The starting design is an antibody Fv modelled against Colicin D from Auraticoccus monumenti, with both its heavy and light chains resting on the target.

Target sequence: MVTSPHQVQKKFKHAGDFGIPGNYNKAKGEQYDRVLHDHVNAPTTTPIDGTYHREPVIHHLDTSTGLNVVTKPDGRFVTAWKFNSDQLRNVTTHGGL

Starting design: VH: EVQLQQSGAELVRPGASVKLSCTGSGFTFSSYFMHWVKQRPEQGLEWIGRIYLGDGTAKYDPKFQGKATMTADTSSNTAYLQLSSLTSEDTAVYYCARPRIMAFEYWGQGTTLTVSS VL: DIVMTQSQKFMSTSVGDRVSVTCKASQNILYLVAWYQQKPGQSPKALIYSADIRASGVPDRFTGSGSGTDFTLTISNVQSEDLAEYFCQQTFTGPSTFGAGTKLELK

The two are predicted to dock like this:
Amino acid sequence: MVTSPHQVQKKFKHAGDFGIPGNYNKAKGEQYDRVLHDHVNAPTTTPIDGTYHREPVIHHLDTSTGLNVVTKPDGRFVTAWKFNSDQLRNVTTHGGL
Amino acid sequence: EVQLQQSGAELVRPGASVKLSCTGSGFTFSSYFMHWVKQRPEQGLEWIGRIYLGDGTAKYDPKFQGKATMTADTSSNTAYLQLSSLTSEDTAVYYCARPRIMAFEYWGQGTTLTVSS
Amino acid sequence: DIVMTQSQKFMSTSVGDRVSVTCKASQNILYLVAWYQQKPGQSPKALIYSADIRASGVPDRFTGSGSGTDFTLTISNVQSEDLAEYFCQQTFTGPSTFGAGTKLELK
């Protein structure tokens, strides 16, 4: 997975789902970047070919927690958040939200 | 249409290594994961691991760490499974499989490996 | 590792019958089970994923059900071509694991 500081800051609004509470700062951005990489590399994470906003992506989903990280097929980080039960069901059924 | 073509049967001696191949067609090879599955009559199906075909990043079942090495070559649309230090326990059929959503929808035909002295 | 138990190794049936193959997980796996059919000399074929979603091209006489730990593959109106071995797979967490299989035989 490839991240940029700009994309991590832009998508920081869901960092609380990953255990990083409060408003963005540079230190929290670096922490979030590490947490996102750890999630994608975790053995409990399942990669699922799917869609996000009608574009092809990979959902890096931990089904036990509902935590998901979205990347482009080339590995670029797009966004991340904790799925609700409908989103979890949809992605595991047809790969979309 | 998606197709996975595997290399032919292998007969090898204990202690040797072998490299099995799986060639994909009908899809953008580098955009998918390839999985490897071992099958023995009495032990059933065992997941070996998965490899991202775009960059070669692999994850293994711990039981196969040190035994199996997965690689990929995007120029030939071919994934490889190398098995080292072969024993009779490695005698099996080996499948490559490409997932779709939450199941392996596409399977190679399997490669029979026989390890015999 | 999550253990997937198929308690029946063999089941006998007749063409036109309804048969159910069961699978039990050693822990709650939500609905995250897949089912495969395998005939002698062939690779496995996906039938069902996420407990009850049919894979592409699978006839509607194959249905899946269950959640939590107990899962069922049901074949209604069994055909002679349905004689095969059936495996469940948990897709809840890595490493993924399979049941030992259930062989469906004609009487």
């Amino acid at each position: 997975m490839v991240t940029s500081p700009h994309q991590v800051q832009k998508k920081f609004k869901h960092a609380g789902d990953f255990g990083i509470p409060g408003n963005y700062n540079k230190a929290k951005g670096e922490q979030y970047d590490r947490v996102l990489h750890d999630h994608v590399n975790a053995p409990t994470t399942t990669p699922i070919d799917g869609t996000y906003h009608r574009e092809p992506v990979i959902h890096h989903l931990d089904t036990s927690t509902g935590l998901n990280v979205v990347t482009k097929p080339d590995g670029r980080f797009v966004t991340a958040w904790k799925f609700n039960s409908d989103q979890l069901r949809n992605v595991t059924t047809h790969g979309g939200l | 249409e998606v197709q996975l073509q595997q290399s032919g049967a292998e007969l090898v001696r204990p202690g040797a290594s072998v490299k099995l191949s799986c060639t994909g067609s009908g899809f953008t090879f580098s955009s998918y994961f390839m999985h490897w599955v071992k099958q023995r009559p009495e032990q059933g199906l065992e997941w070996i691991g998965r490899i991202y075909l775009g960059d070669g990043t692999a994850k293994y079942d711990p039981k196969f760490q040190g035994k199996a090495t997965m690689t990929a070559d995007t120029s030939s649309n071919t994934a490889y499974l190398q098995l080292s230090s072969l024993t009779s326990e490695d005698t099996a059929v080996y499948y490559c499989a490409r997932p779709r959503i939450m199941a392996f929808e596409y399977w190679g035909q399997g490669t029979t490996l026989t390890v015999s002295s | 590792d999550i253990v997937m138990t198929q308690s029946q190794k063999f089941m006998s049936t007749s063409v036109g019958d309804r048969v159910s193959v069961t699978c039990k997980a050693s822990q709650n796996i939500l609905y995250l089970v897949a089912w495969y059919q395998q005939k002698p000399g062939q690779s496995p074929k996906a039938l069902i994923y996420s407990a009850d979603i049919r894979a592409s091209g699978v006839p509607d006489r194959f249905t899946g059900s269950g959640s939590g730990t107990d899962f069922t593959l049901t074949i209604s109106n069994v055909q002679s071509e349905d004689l095969a071995e059936y495996f469940c797979q948990q897709t809840f967490t890595g490493p993924s694991t399979f049941g030992a299989g259930t062989k469906l035989e004609l009487k």

Residues are numbered sequentially along each chain, not by an antibody scheme. All structures and outcomes here are computed predictions rather than measurements.

Heavy Tyr32, Phe33 and Tyr52 cover the target's strands around Pro47, Asp49 and Ile58, while heavy Arg50 and Lys59 hydrogen-bond to the target backbone at Thr45 and Asn41. Heavy Ile101 and Met102 join light Tyr31, Leu32, Tyr49, Ser50 and Ile53 around the target helix bearing Thr92 and Thr93. Light Asp52 forms a salt bridge with target Arg89, and light Phe92 lies against a target loop.

What do heavy Lys59 to Ser, heavy Met102 to Asn, light Ile53 to Thr and light Gly94 to Gln together do to binding? They are predicted to impair it severely. Beforehand, heavy Lys59 holds target Asn41, heavy Met102 sits against target Ile48 and Thr92, light Ile53 meets target Thr93, and light Gly94 grazes target Pro43 and Thr44. The mutant cannot be placed reliably, so its contacts are unknown. Making two hydrophobic contacts polar may contribute, but no single replacement can be blamed. The start remains the working design.

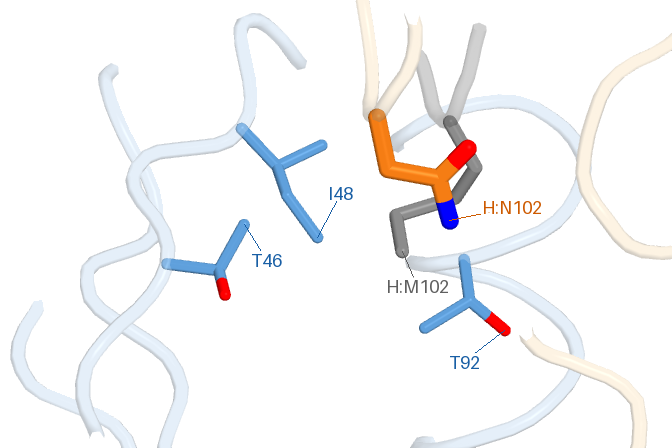
Heavy Met102 to Asn, with the old side chain gray, the new one orange, and target Thr46, Ile48 and Thr92 blue. Only one of the repeated predictions is pictured each time, with dashes for its possible hydrogen bonds; only those that persist from model to model count as bonds in the text.

Does light Phe92 to Gln improve or worsen predicted binding? It improves it. The phenylalanine lies against target Thr63 and Ser64 and hydrogen-bonds to Thr63 through its backbone, whereas glutamine only brushes target Thr46 and Thr63. These sparser contacts do not explain the gain. This mutant becomes the working design.

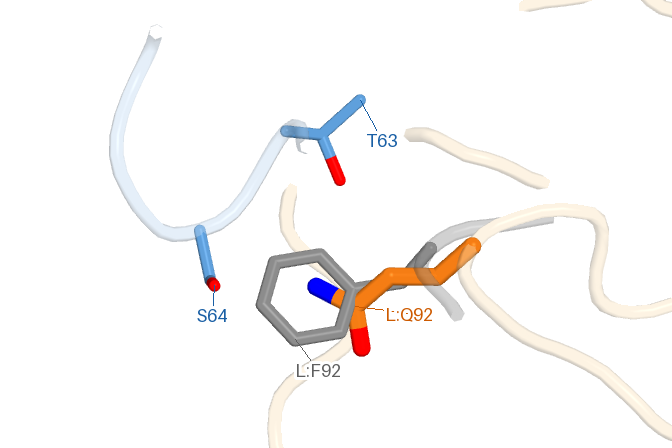
Light Phe92 to Gln beside target Thr63 and Ser64.

What is the impact of heavy Met102 to Leu on binding strength? Predicted strength falls sharply. Both side chains contact target Ile48 and Thr92, but neighbouring heavy Ile101 loses a backbone hydrogen bond to target Asp49 that the working design makes. Branched leucine may fit this setting less easily than flexible methionine, disturbing CDR-H3. Methionine stays.

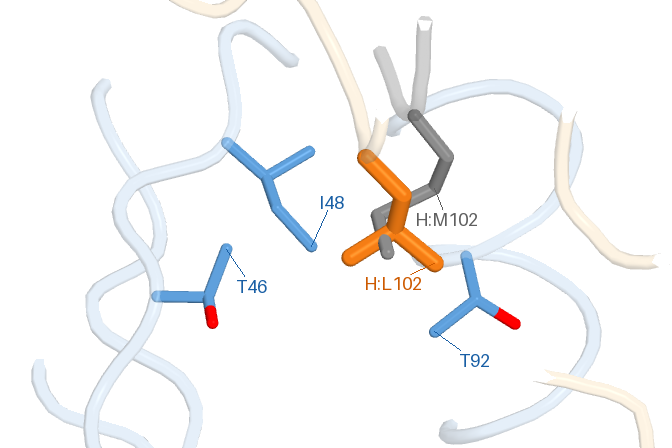
Heavy Met102 to Leu among target Thr46, Ile48 and Thr92.

How is binding affected by combining heavy Arg50 to Tyr, heavy Pro99 to Arg, heavy Ile101 to His and light Ser50 to Gln? Very negatively, in the prediction. Heavy Tyr50 keeps target Pro47 but lacks arginine's bond to the Thr45 backbone. Heavy His101 retains target Thr93 while giving up Thr92, His94 and the Asp49 bond. Heavy Arg99, replacing a proline that skims target Asp49, bonds to target Thr46 and Pro47, and light Gln50 keeps its bond to target Thr92 and adds one to Thr93.

The pose shifts, however, and heavy Tyr52 and light Tyr49 lose their bonds to the target backbone. The new bonds apparently cannot repay the disruption, and none of the replacements is kept.

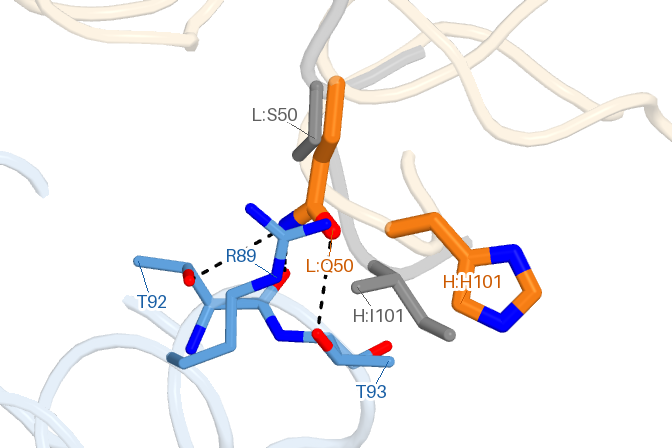
Heavy Ile101 to His and light Ser50 to Gln near target Arg89, Thr92 and Thr93, with the old binder overlaid on the new pose.

True or false: would light Ile53 to Val favor binding relative to the working design? False; it is expected to disfavor binding strongly. Valine still touches target Thr93, but heavy Ile101 loses its backbone bond to target Asp49. The shorter side chain may change how the Fv settles on the helix, though the local contacts hardly explain so large an effect. Isoleucine stays.

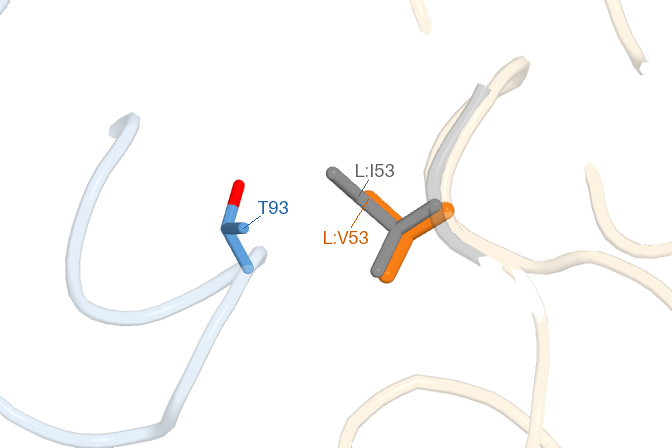
Light Ile53 to Val beside target Thr93.

Is the heavy Phe33 to Tyr mutant a poorer binder than the working design? No, it is predicted to be a better one. This CDR-H1 ring remains on target Pro47 and now also contacts and hydrogen-bonds to target His60. The added hydroxyl plausibly suits a polar partner beside a hydrophobic patch. Elsewhere, heavy Arg50 gains a bond to the target Ala42 backbone, heavy Met102 reaches target Thr46, and the light Gln92 backbone bonds to target Thr63. Tyrosine is carried forward.

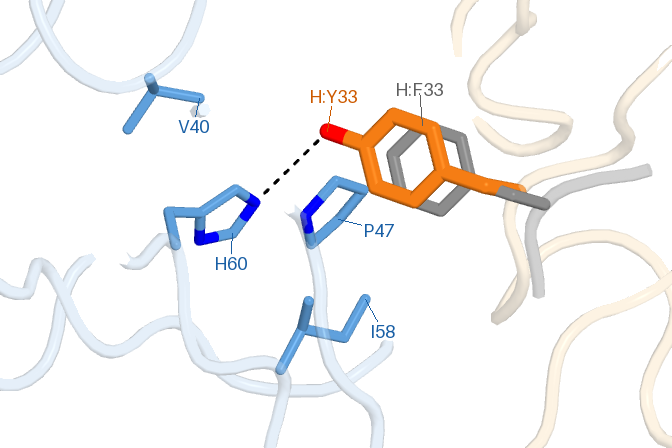
Heavy Phe33 to Tyr with target Val40, Pro47, Ile58 and His60.

What does heavy Ser31 to Ile do to binding? It impairs modelled binding. Either residue touches target Pro73, so the added hydrophobic bulk finds no new partner. Meanwhile, the bonds from heavy Tyr33 to target His60 and from heavy Arg50 to target Ala42 disappear. Serine is retained.

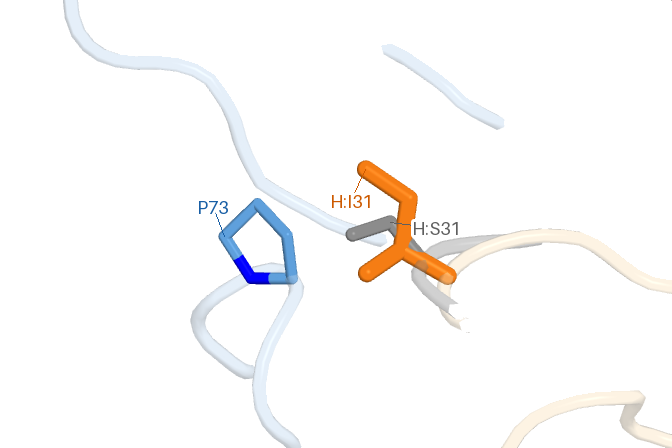
Heavy Ser31 to Ile next to target Pro73.

Does heavy Ser31 to Tyr improve or worsen binding? Neither; the prediction looks neutral. Tyrosine also rests on target Pro73, and the same bonds vanish as with isoleucine, so neither their loss nor bulk alone explains that earlier result. Here light Leu30 gains contact with target Thr63, and the light Gln92 backbone bond moves from target Thr63 to Thr46, which may compensate. The working design is unchanged.

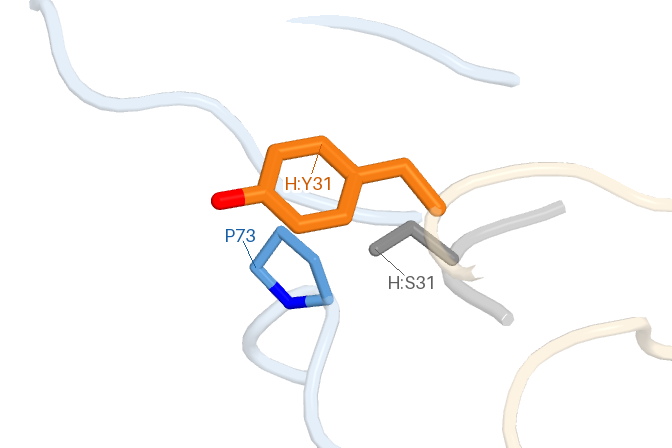
Heavy Ser31 to Tyr next to target Pro73.

What impact does heavy Arg50 to Phe have on binding strength? Computed strength decreases. Phenylalanine preserves the contact with target Pro47 but cannot donate arginine's hydrogen bonds to the backbone of target Ala42 and Thr45. Heavy Tyr33 also loses its bond to target His60. Heavy Lys59 picks up bonds to target Val40 and Ala42, seemingly without making up the difference. Arginine stays.

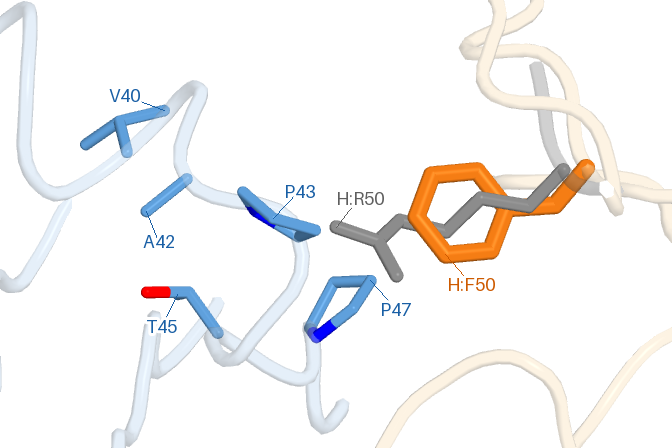
Heavy Arg50 to Phe with target Val40, Ala42, Pro43, Thr45 and Pro47.

How is binding affected by heavy Met102 to Leu together with light Gln92 to Phe, Thr93 to Ser and Pro95 to Leu? Positively, according to the prediction. Light Leu95 lies against target Pro43 and Thr44, where proline has no consistent contact. Light Gly94 trades its backbone bond with target Pro43 for bonds with Thr44 and Thr46, and heavy Arg50 switches from target Ala42 to Pro43. Light Phe92 again covers target Thr63 and Ser64, while light Ser93, like threonine before it, makes only glancing contact. Heavy Leu102 keeps target Ile48 and Thr92 but leaves Thr46, and heavy Tyr33 loses its bond to target His60.

A closer fit of CDR-L3 is a plausible cause, though no replacement is isolated. The group includes one that hurt alone and reverses one that helped, so their effects may be outweighed or may depend on context. All four enter the working design.

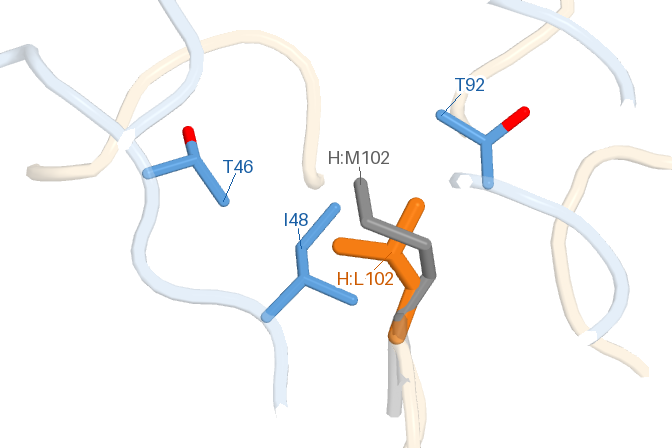
Heavy Met102 to Leu with target Thr46, Ile48 and Thr92.

True or false: would light Gly94 to Ser favor binding? False; it is predicted to disfavor it. Serine keeps the backbone bond to target Thr46 and adds bonds to target Pro43 and Thr45, but glycine's backbone pairing with target Thr44 is lost. Light Leu95 also leaves that threonine, and heavy Arg50 loses its bond to target Pro43. Even a small side chain seems to disturb the close fit of these loops, and glycine stays.

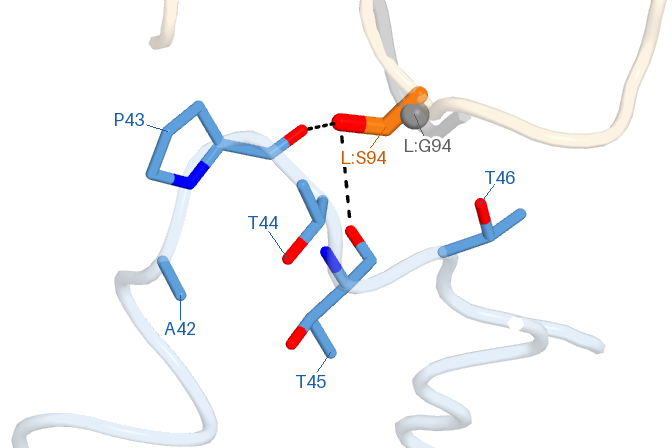
Light Gly94 to Ser along target Ala42 through Thr46.

Is the light Phe92 to Tyr mutant a poorer binder than the working design? No, it is modelled as roughly equivalent. Both rings lie on target Thr63 and Ser64 with the same backbone bond to Thr63, and the hydroxyl finds no evident partner. Phenylalanine is retained.

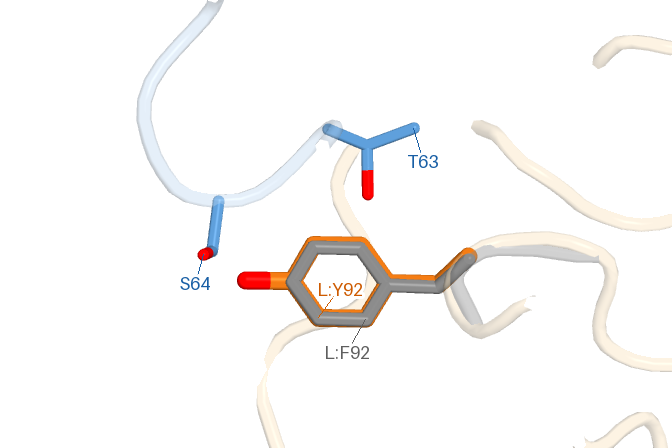
Light Phe92 to Tyr beside target Thr63 and Ser64.

What does light Gly94 to Thr do to binding? It greatly impairs predicted binding. Glycine's backbone bonds to target Thr44 and Thr46 give way to faint contacts along that stretch. Heavy Arg50 loses its bond to target Pro43, heavy Lys59 its packing against target Asn41, and heavy Ile101 its bond to target Asp49. Threonine branches close to the backbone and probably crowds this spot more than serine does. It is not adopted.

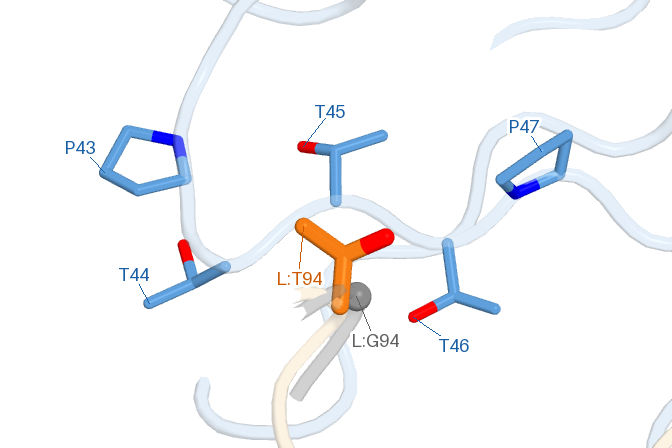
Light Gly94 to Thr with target Pro43, Thr45, Thr46 and Pro47.

Does heavy Ile101 to Leu improve or worsen binding? Neither; computed binding is about the same. Leucine keeps target His94 and the backbone bond to target Asp49, although it no longer lies on target Thr92 and Thr93, and heavy Tyr32 leaves target Asp49. A similarly sized hydrophobic residue that preserves the backbone bond appears sufficient. Isoleucine stays.

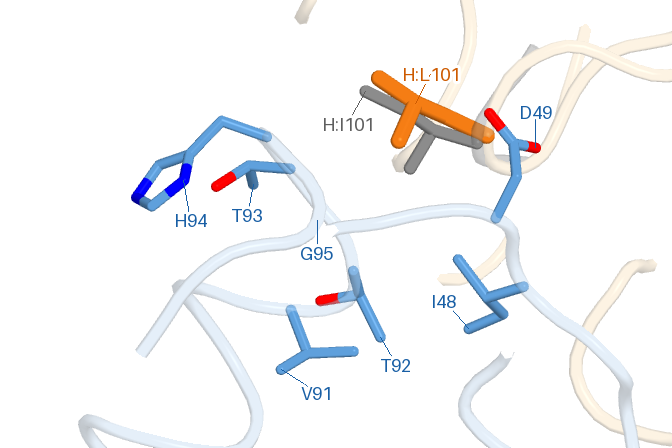
Heavy Ile101 to Leu with target Ile48, Asp49 and Val91 through Gly95.

What is the impact of light Asp52 to Glu on binding strength? Predicted strength is essentially unaffected. Aspartate's salt bridge with target Arg89 becomes a marginal contact with the longer glutamate, suggesting that the bridge contributes little. The working design keeps aspartate.

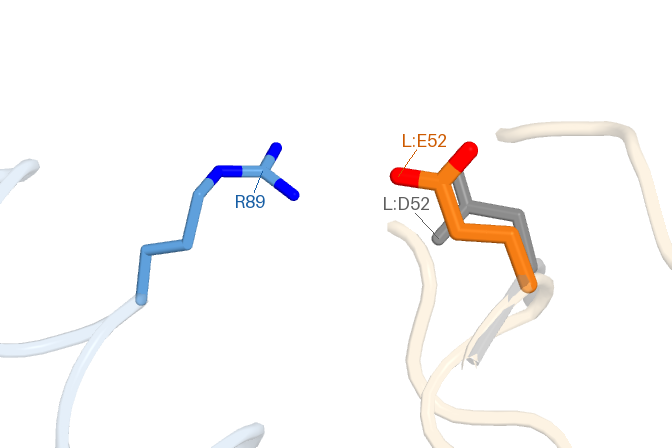
Light Asp52 to Glu near target Arg89.

How is binding affected by heavy Ile101 to Asp? Very negatively, as modelled. Aspartate touches target Thr93 and hydrogen-bonds to His94, but loses target Thr92 and the backbone bond to Asp49. The pose shifts: heavy Tyr33 leaves target Pro47 and Ile58, and heavy Arg50 forms a salt bridge with target Asp49. A negative charge is probably costly in a position suited to hydrophobic residues and near a target aspartate. The mutant is set aside.

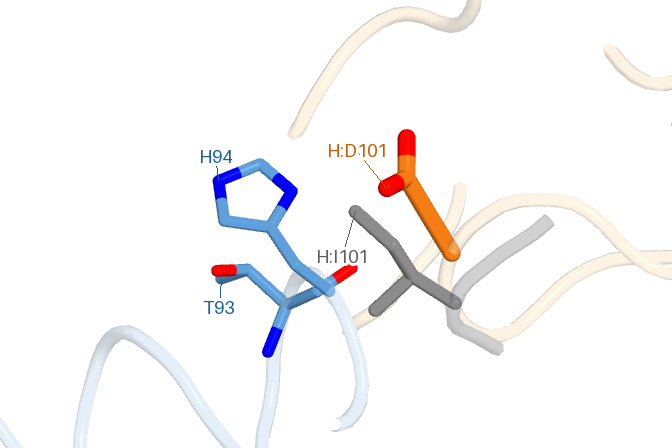
Heavy Ile101 to Asp near target Thr93 and His94, with the old binder overlaid on the new pose.

The best design overall carries heavy Phe33 to Tyr, heavy Met102 to Leu, light Thr93 to Ser and light Pro95 to Leu. It is predicted to bind far better than the start, with a confidently modelled interface.

Final design: VH: EVQLQQSGAELVRPGASVKLSCTGSGFTFSSYYMHWVKQRPEQGLEWIGRIYLGDGTAKYDPKFQGKATMTADTSSNTAYLQLSSLTSEDTAVYYCARPRILAFEYWGQGTTLTVSS VL: DIVMTQSQKFMSTSVGDRVSVTCKASQNILYLVAWYQQKPGQSPKALIYSADIRASGVPDRFTGSGSGTDFTLTISNVQSEDLAEYFCQQTFSGLSTFGAGTKLELK

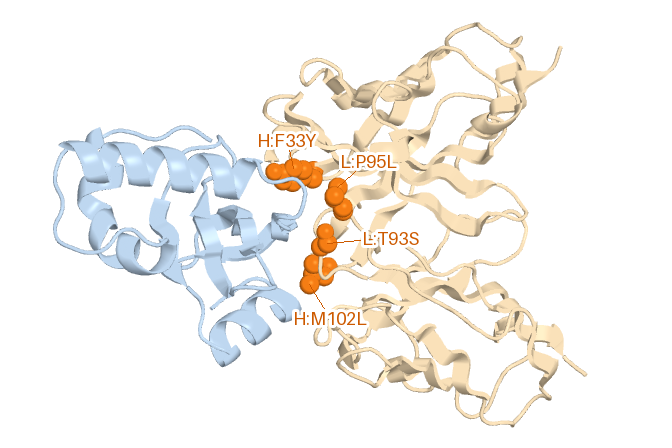
The whole final complex, with the target pale blue, the binder pale orange and the side chains that differ from the start as orange spheres.

Against this target, the predictions favor close backbone contact along target Pro43 to Thr46, supplied by glycine at light 94 and a long hydrogen-bond donor, arginine, at heavy 50. Leucine at light 95 appears to suit the same stretch, although it is tested only in combination. Over target Pro47 and Ile58, they favor tyrosine at heavy 33.

Around the target helix, they favor isoleucine at light 53 and isoleucine or leucine at heavy 101, with its backbone bonded to target Asp49. Heavy 102 takes a hydrophobic side chain, with leucine succeeding only alongside other replacements. Light 92 tolerates glutamine, phenylalanine or tyrosine in the settings tried, and light 52 accepts either acid. The predictions argue against a side chain at light 94, a negative charge at heavy 101, an aromatic ring at heavy 50, a shorter residue at light 53 and isoleucine at heavy 31.